# Side-chain replacements in a nanobody against a bacterial aldoketomutase

Target, bacterial aldoketomutase: MEIKSRFDHFNINVTDLDRSIAFYDKALGLRETGRKEASDGGFTLVYLGDGQSPFRLELTWLRDHATAPYELGENESHLCMRVAGDYDAVREHHRAMGCVCYENHDMGLYFINDPDDYWIEILPLK

Starting binder, a nanobody (VHH): EVQLVESGGGLVQPGGSLRLSCVGSGRHFHSRKMGWYRQAPGQEPEFLARIFTSGSTDYADSVKGRFTISRDLAKSTVYLQMDYLKPEDTAVYYCNAYGPSRLFSAWGQGTQVTVSS

Structure prediction before any mutation:
Amino acid sequence: MEIKSRFDHFNINVTDLDRSIAFYDKALGLRETGRKEASDGGFTLVYLGDGQSPFRLELTWLRDHATAPYELGENESHLCMRVAGDYDAVREHHRAMGCVCYENHDMGLYFINDPDDYWIEILPLK
Amino acid sequence: EVQLVESGGGLVQPGGSLRLSCVGSGRHFHSRKMGWYRQAPGQEPEFLARIFTSGSTDYADSVKGRFTISRDLAKSTVYLQMDYLKPEDTAVYYCNAYGPSRLFSAWGQGTQVTVSS
């Protein structure tokens, strides 16, 4: 039996959906491609796409966890985004946003953190 | 990168208290979640407490209720208040600024805590 699969999405849980949507638009150019709301208002899912692949970032909002921050551990996992164009200019844009949280000059990379402190690795495209 | 300096260790009697300080400097210190670990001779390092950038905290079961982590952003300092100290709390205590995947965490030099009668 040969199993065929593909990457579809990665989920993060967020406390303020509009804040996260605005962050990912401004920082990474991600746009909402779909959403799903529970009929009782108990949850909302928002899907963000890069306009270049079918892979999506899923933002999960839970009404019952909207006022308490999530416990994210020791940075055991992270999303990575490659950015096109002038990498140094993109980094200065992220610095102006105040979201650069880690830099490694020897490896030529940096991280940004989103409003809920999810870390995103930023690498240059090509 | 961040640089970390611990202080406040010393000799204390069982049942006593100490407050450890970790002064941070360097780029992005305020964006880092911070932790305290300890290591006794011949043992693996032990996680004690963690404070997230949101202010939320997390503790190892072995110290929950006795140790309290806190942060003063204006002073660039993270504290570990240690109460009801026991001889088994004797160790070198380290402050840590978490990096990605723990691989690039910054550590201080450590401060010795000795609990003995």
């Amino acid at each position: 039996m040969e199993i065929k699969s593909r990457f579809d999405h990665f989920n993060i849980n967020v406390t303020d959906l509009d804040r996260s949507i605005a962050f990912y638009d401004k920082a990474l150019g991600l746009r909402e491609t779909g959403r799903k709301e529970a009929s009782d208002g108990g949850f909302t899912l928002v899907y963000l796409g890069d306009g270049q692949s079918p892979f999506r970032l899923e933002l999960t909002w839970l009404r019952d966890h909207a006022t308490a921050p999530y416990e994210l551990g020791e940075n055991e996992s992270h999303l990575c985004m490659r950015v096109a164009g002038d990498y140094d200019a993109v980094r200065e844009h992220h610095r102006a946003m105040g979201c650069v949280c880690y830099e490694n000059h020897d490896m030529g990379l940096y991280f940004i953190n989103d409003p809920d402190d999810y870390w995103i690795e930023i690498l240059p495209l090509k | 990168e961040v640089q970390l300096v611990e202080s406040g260790g010393g000799l204390v009697q069982p049942g006593g208290s100490l407050r450890l300080s970790c002064v941070g400097s360097g780029r992005h210190f305020h964006s880092r979640k911070m932790g305290w670990y300890r290591q006794a001779p011949g043992q693996e390092p032990e996680f004690l407490a963690r404070i997230f950038t949101s202010g939320s905290t997390d503790y190892a079961d072995s110290v929950k209720g006795r140790f309290t982590i806190s942060r003063d952003l204006a002073k660039s300092t993270v504290y570990l208040q240690m109460d009801y100290l026991k001889p088994e709390d004797t160790a070198v205590y380290y402050c840590n600024a978490y990096g990605p995947s723990r691989l690039f965490s910054a550590w201080g030099q450590g401060t010795q805590v000795t609990v003995s009668s």

The site combined a target loop running from Pro69 to Asn75, a stretch from Gly98 to Glu103 that passed from loop into strand, and a neighbouring patch around Asn113, Asp117 and Trp119. It offered acidic side chains, aromatic rings and exposed backbone groups, with the helical Arg95 nearby. Residues are numbered sequentially along each chain, not by an antibody scheme.

All structures and binding effects described here were computed, and none was measured. Each round altered the current lead, initially the starting nanobody, and was compared with it.

## Round 1: Ser54 to Phe

Replacing the binder's Ser54 with Phe, in CDR2, left predicted binding about the same. The serine had rested against the target's Pro69, whereas the ring lay against Pro115, Asp116 and Asp117. Aspartates offer a hydrophobic ring little, which may explain why the new contacts brought no benefit. The replacement was not kept.

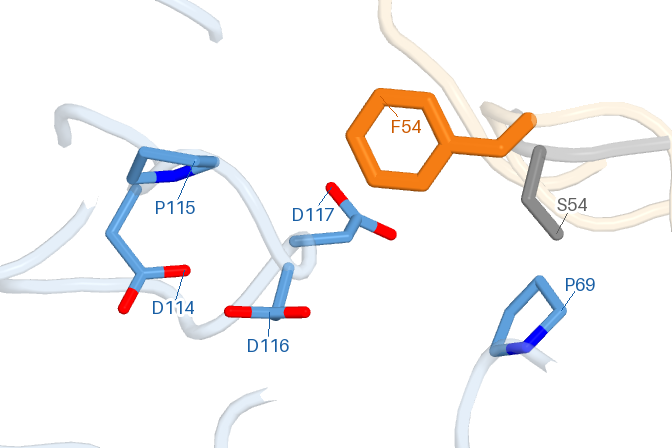
Ser54 to Phe near the target's Pro69 and Pro115 to Asp117, with the old side chain gray, the new one orange and target residues blue. The close-ups each come from a single predicted structure, whose polar contacts are dashed; the discussion ignores those that don't recur across predictions.

## Round 2: His28 to Asp and Arg32 to Leu

With His28 changed to Asp and Arg32 to Leu, both in CDR1, the nanobody was predicted to bind more weakly. It could not be placed reliably on the target, so only the old contacts offered clues. His28 had lain along the target's Val100, Cys101 and Glu103, hydrogen bonding to the Val100 backbone and to Glu103, while Arg32 had leaned on Trp119. An aspartate might be repelled by Glu103, and leucine might not reach the tryptophan. Both replacements were dropped.

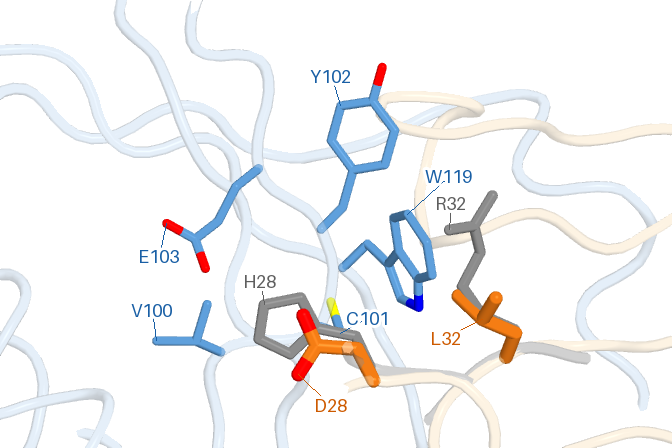
His28 to Asp and Arg32 to Leu, overlaid on the earlier pose, beside the target's Val100 to Glu103 and Trp119.

## Round 3: Ser31 to Tyr and Arg102 to Gly

Weaker binding was predicted for Ser31 to Tyr in CDR1 combined with Arg102 to Gly in CDR3. Ser31 had touched the target's Cys101, and Arg102 had formed a salt bridge with its Glu74. Glycine could not supply that charge, and tyrosine may have been too bulky, but the variant's position was too uncertain to say more. The current lead stood.

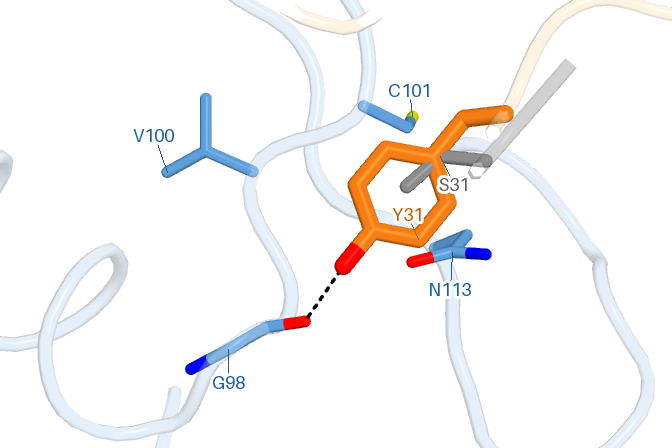
Ser31 to Tyr beside the target's Gly98, Val100, Cys101 and Asn113.

## Round 4: Arg50 to Leu and Ser101 to Ala

The variant carrying Arg50 to Leu in CDR2 and Ser101 to Ala in CDR3 was predicted to bind more weakly and was discarded. No dependable model of its complex emerged. Arg50 had also made a salt bridge with the target's Glu74, which leucine could not reproduce. Ser101 had bonded to the target's Asn75 backbone to backbone, as alanine still could, so the lost charge was the likelier cause.

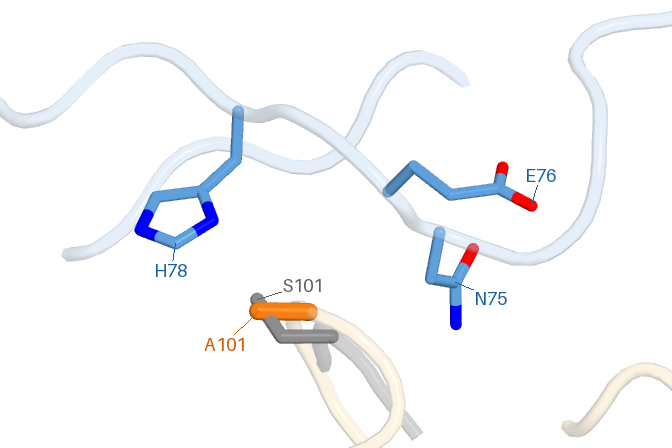
Ser101 to Ala beside the target's Asn75, Glu76 and His78.

## Round 5: Gly99 to Asp

Changing the binder's Gly99 to Asp, in CDR3, weakened predicted binding. The glycine backbone had hydrogen bonded to the target's Asn75, and the variant found no trustworthy binding position. Glycine permits close approaches and unusual backbone angles, either of which a side chain might have prevented. Gly99 stayed.

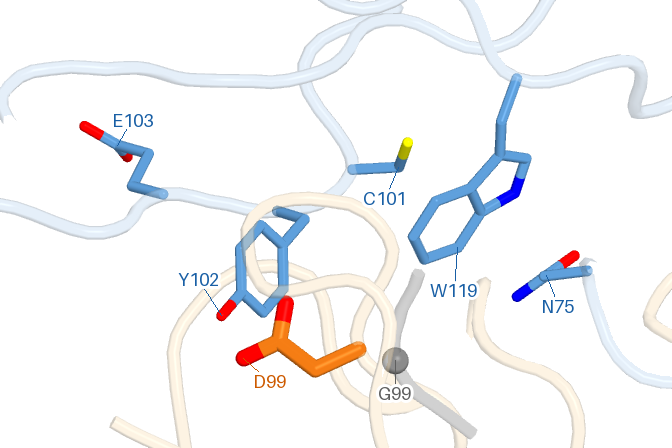
Gly99 to Asp, overlaid on the earlier pose, near the target's Asn75, Cys101 to Glu103 and Trp119.

## Round 6: Thr53 to Lys and Ser54 to Gln

Thr53 to Lys and Ser54 to Gln, neighbours in CDR2, together made no appreciable difference to predicted binding. Thr53 had hydrogen bonded to the target's Asp117; the lysine instead lay against Asn113 and bonded to it, as did the backbone of the binder's Ser31. Gln54 gave up the target's Pro69 and only grazed Pro115. The contacts seemed to have been traded evenly, and neither replacement was retained.

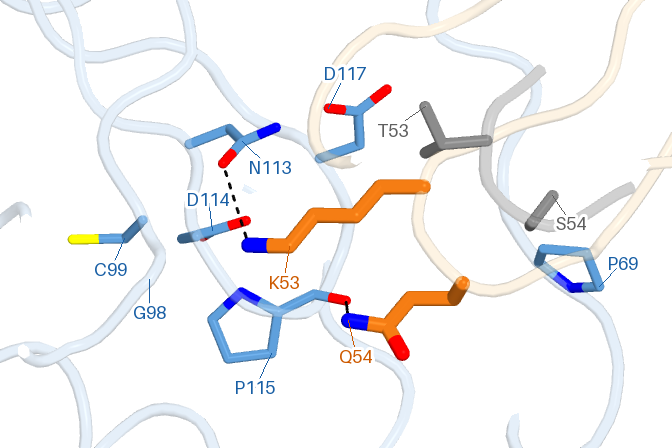
Thr53 to Lys and Ser54 to Gln near the target's Pro69, Asn113, Pro115 and Asp117.

## Round 7: Ser56 to Gly and Asp58 to Ser

With Ser56 changed to Gly and Asp58 to Ser, both in CDR2, the nanobody was predicted to bind more tightly. Asp58 had held its negative charge close to the target's Glu71, whereas the neutral serine hydrogen bonded to that glutamate. Position 56 remained peripheral: serine had brushed the target's Pro69 and Glu71, and glycine brushed only Pro69.

Turning a repulsion into a hydrogen bond was the plausible source of the gain, although the replacements were not tested apart. The gain came despite the loss of the binder's bonds from Thr53 to Asp117 and from Ser101 to Asn75. This variant became the current lead.

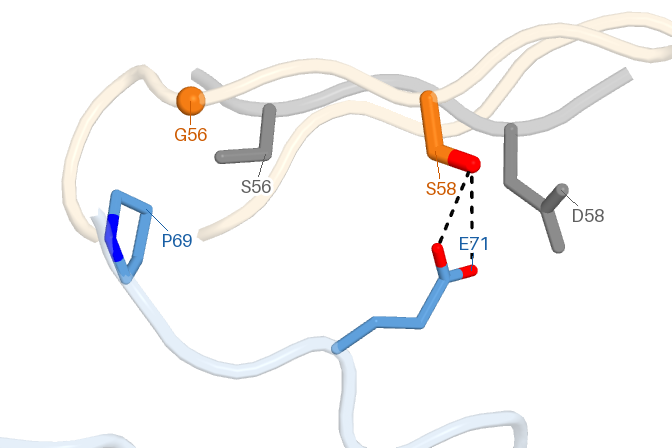
Asp58 to Ser and Ser56 to Gly beside the target's Pro69 and Glu71.

## Round 8: His28 to Ser and Ser31 to His

Predicted binding was weaker after the CDR1 replacements His28 to Ser and Ser31 to His. In the current lead, His28 had spanned the target's Val100 to Glu103 and hydrogen bonded at both ends; serine reached only Cys101. His31 kept the contact with Cys101 and added Gly98, bonding to its backbone, while the binder's Arg50 settled against Gly73. These additions apparently did not make up for the missing ring at position 28, and the pair was set aside.

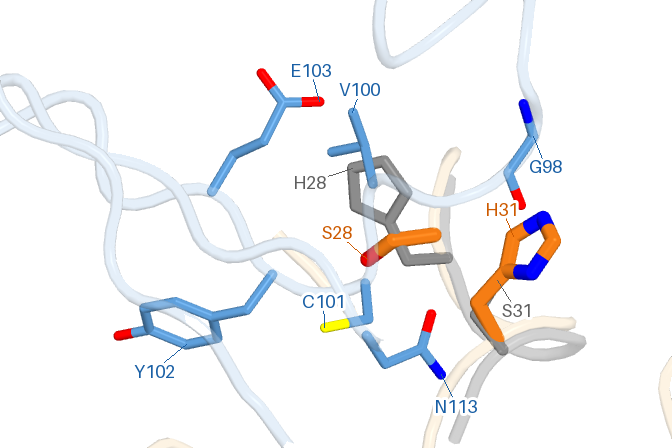
His28 to Ser and Ser31 to His along the target's Gly98, Val100 to Glu103 and Asn113.

## Round 9: Ser54 to Arg

Ser54 to Arg, in CDR2, was predicted to bind about as tightly as the current lead. Where serine had skimmed the target's Pro69, arginine lay against Pro115 and hydrogen bonded to its backbone. Elsewhere, the binder's Arg50 met Gly73 and bonded to its backbone, and Phe52 touched Pro69. The extra contacts did not explain the flat result, and the replacement was not adopted.

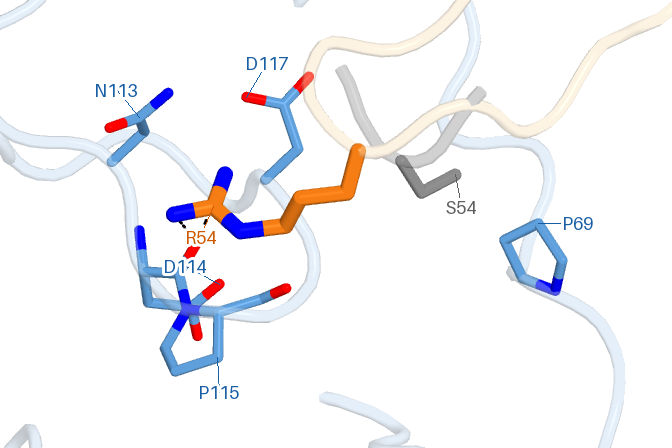
Ser54 to Arg near the target's Pro69, Asn113 to Pro115 and Asp117.

## Round 10: His28 to Asp and Lys33 to Pro

Pairing His28 to Asp with Lys33 to Pro, in CDR1, gave a nanobody predicted to bind more weakly. Its placement was unreliable. Aspartate again removed the ring and risked repelling the target's Glu103. Lys33 had hydrogen bonded to the target's Asn75 and Gly73 backbone; proline could not donate such bonds and might also have distorted the loop. Either could have been responsible, and both were rejected.

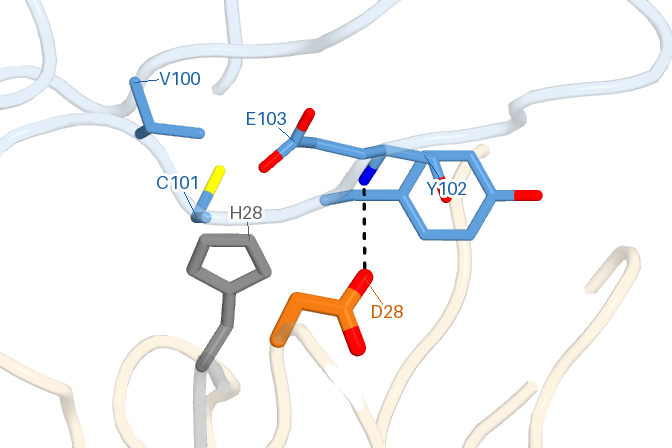
His28 to Asp beside the target's Val100 to Glu103.

## Round 11: Ser31 to Gly and Gly99 to Phe

Ser31 to Gly in CDR1, with Gly99 to Phe in CDR3, was predicted to bind far more weakly. No credible pose was obtained. The first replacement removed a side chain that had touched the target's Cys101, and the second put a large ring where the binder's backbone had met Asn75. Crowding at position 99 would fit round 5 as well, though Gly31 may have contributed. The current lead was unchanged.

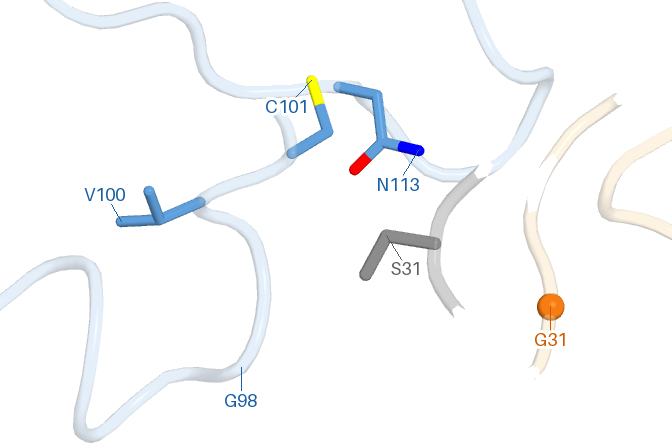
Ser31 to Gly, overlaid on the earlier pose, beside the target's Gly98, Val100, Cys101 and Asn113.

## Round 12: Arg32 to Tyr

On its own, Arg32 to Tyr in CDR1 made predicted binding far weaker. Arginine had lain against the target's Trp119, and the variant could not be docked with any certainty. As with leucine in round 2, the replacement lacked the length, flexibility and positive charge that probably suited an indole ring in acidic surroundings. Arg32 was retained.

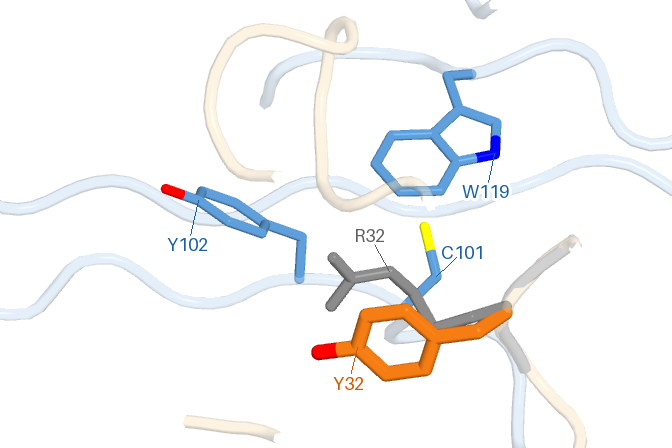
Arg32 to Tyr, overlaid on the earlier pose, near the target's Cys101, Tyr102 and Trp119.

## Round 13: His28 to Tyr and Phe52 to Tyr

Tighter binding was predicted when His28 in CDR1 and Phe52 in CDR2 were both changed to Tyr. Tyr28 covered the same target stretch as histidine, Val100 to Glu103, and still hydrogen bonded to Glu103, but exchanged the Val100 backbone bond for one to Arg95. Phe52 had rested on the target's Glu71; Tyr52 extended the contact to Leu72 and bonded to the backbones of Leu72 and Gly73.

The binder's Ser31 took up a bond to the Val100 backbone, Arg50 touched Gly73, and Thr53 regained Asp117. Each tyrosine appeared to preserve a ring contact while reaching new polar partners, but their shares could not be separated. Both entered the current lead.

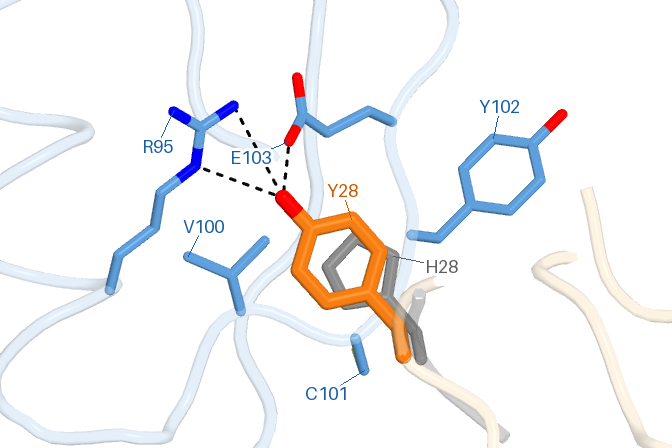
His28 to Tyr beside the target's Arg95 and Val100 to Glu103.

## Round 14: Tyr52 to Phe and Phe104 to Val

Reverting Tyr52 to Phe in CDR2 while changing Phe104 to Val in CDR3 produced a variant predicted to bind more weakly. Without the hydroxyl, position 52 lost its bonds to the target's Leu72 and Gly73 backbones and lay against Pro69 and Glu71. Val104 still touched the target's Tyr102, as phenylalanine had. This supported a role for the hydroxyl, although the smaller valine may also have carried a cost. Neither replacement was kept.

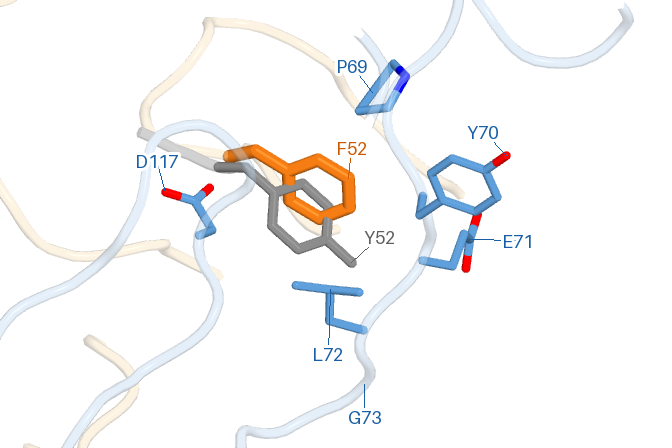
Tyr52 to Phe beside the target's Pro69 to Gly73 and Asp117.

## Round 15: Ser31 to Asn

The single CDR1 replacement Ser31 to Asn was predicted to bind far more tightly. Serine had touched the target's Cys101, bonded to the Val100 backbone and reached Asn113 through its own backbone. Asparagine hydrogen bonded to the backbones of Gly98, Cys99 and Val100, and also to Asn113. Nearby, the binder's Thr53 gained a bond to Asn113, and Ser54 met Asp116.

A compact amide, able to both donate and accept hydrogen bonds, seemed to match this loop in a way that tyrosine, histidine and glycine had not, though those had been tried only with other replacements. Asn31 was carried forward.

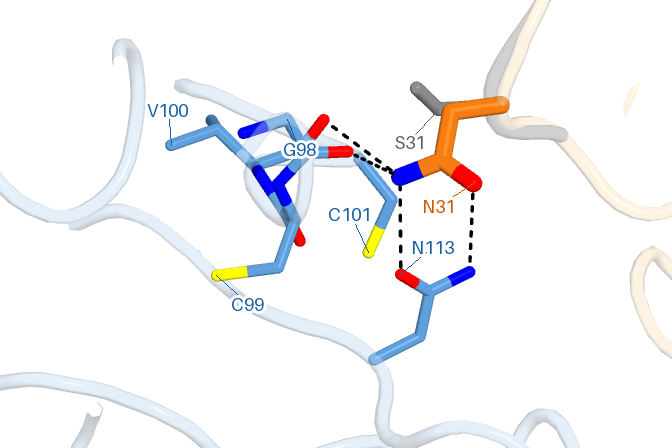
Ser31 to Asn beside the target's Gly98 to Cys101 and Asn113.

## The resulting design

The best design overall was that of round 15: EVQLVESGGGLVQPGGSLRLSCVGSGRYFHNRKMGWYRQAPGQEPEFLARIYTSGGTSYADSVKGRFTISRDLAKSTVYLQMDYLKPEDTAVYYCNAYGPSRLFSAWGQGTQVTVSS

It carried Tyr28, Asn31, Tyr52, Gly56 and Ser58. It was predicted to bind far more tightly than the starting nanobody, and its interface was modelled with confidence.

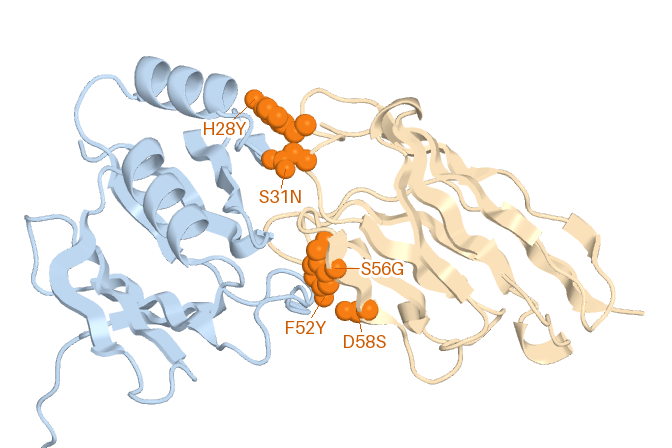
The whole final complex, with the target pale blue, the binder pale orange and the side chains that differ from the start as orange spheres.

## What this target wants from a binder

The predictions favored polar side chains matched to the target's exposed backbone. The clearest case was the binder's Asn31 against the Gly98 to Val100 loop, supported by Tyr52 against Leu72 and Gly73. Binder position 28 suited a hydrogen-bonding ring lying along the target's Val100 to Glu103, and position 58 a small neutral donor facing Glu71.

The predictions also favored keeping the binder's Arg32 against Trp119 and Gly99 beside Asn75, and, on less direct evidence, Arg50 at Glu74 and Lys33 at Gly73 and Asn75. The binder's Tyr37 and Tyr98 also met Glu74, and its Pro100 lay among the target's Tyr102, Phe111 and Trp119, but these were never varied. Phe104 added contacts with the target's Tyr102 and Met107.

The changes to avoid, by these predictions, were negative charge facing the target's glutamates, a side chain at binder position 99, and loss of the ring at 28 or the arginine at 32. Position 54 tolerated very different side chains, none of which improved predicted binding.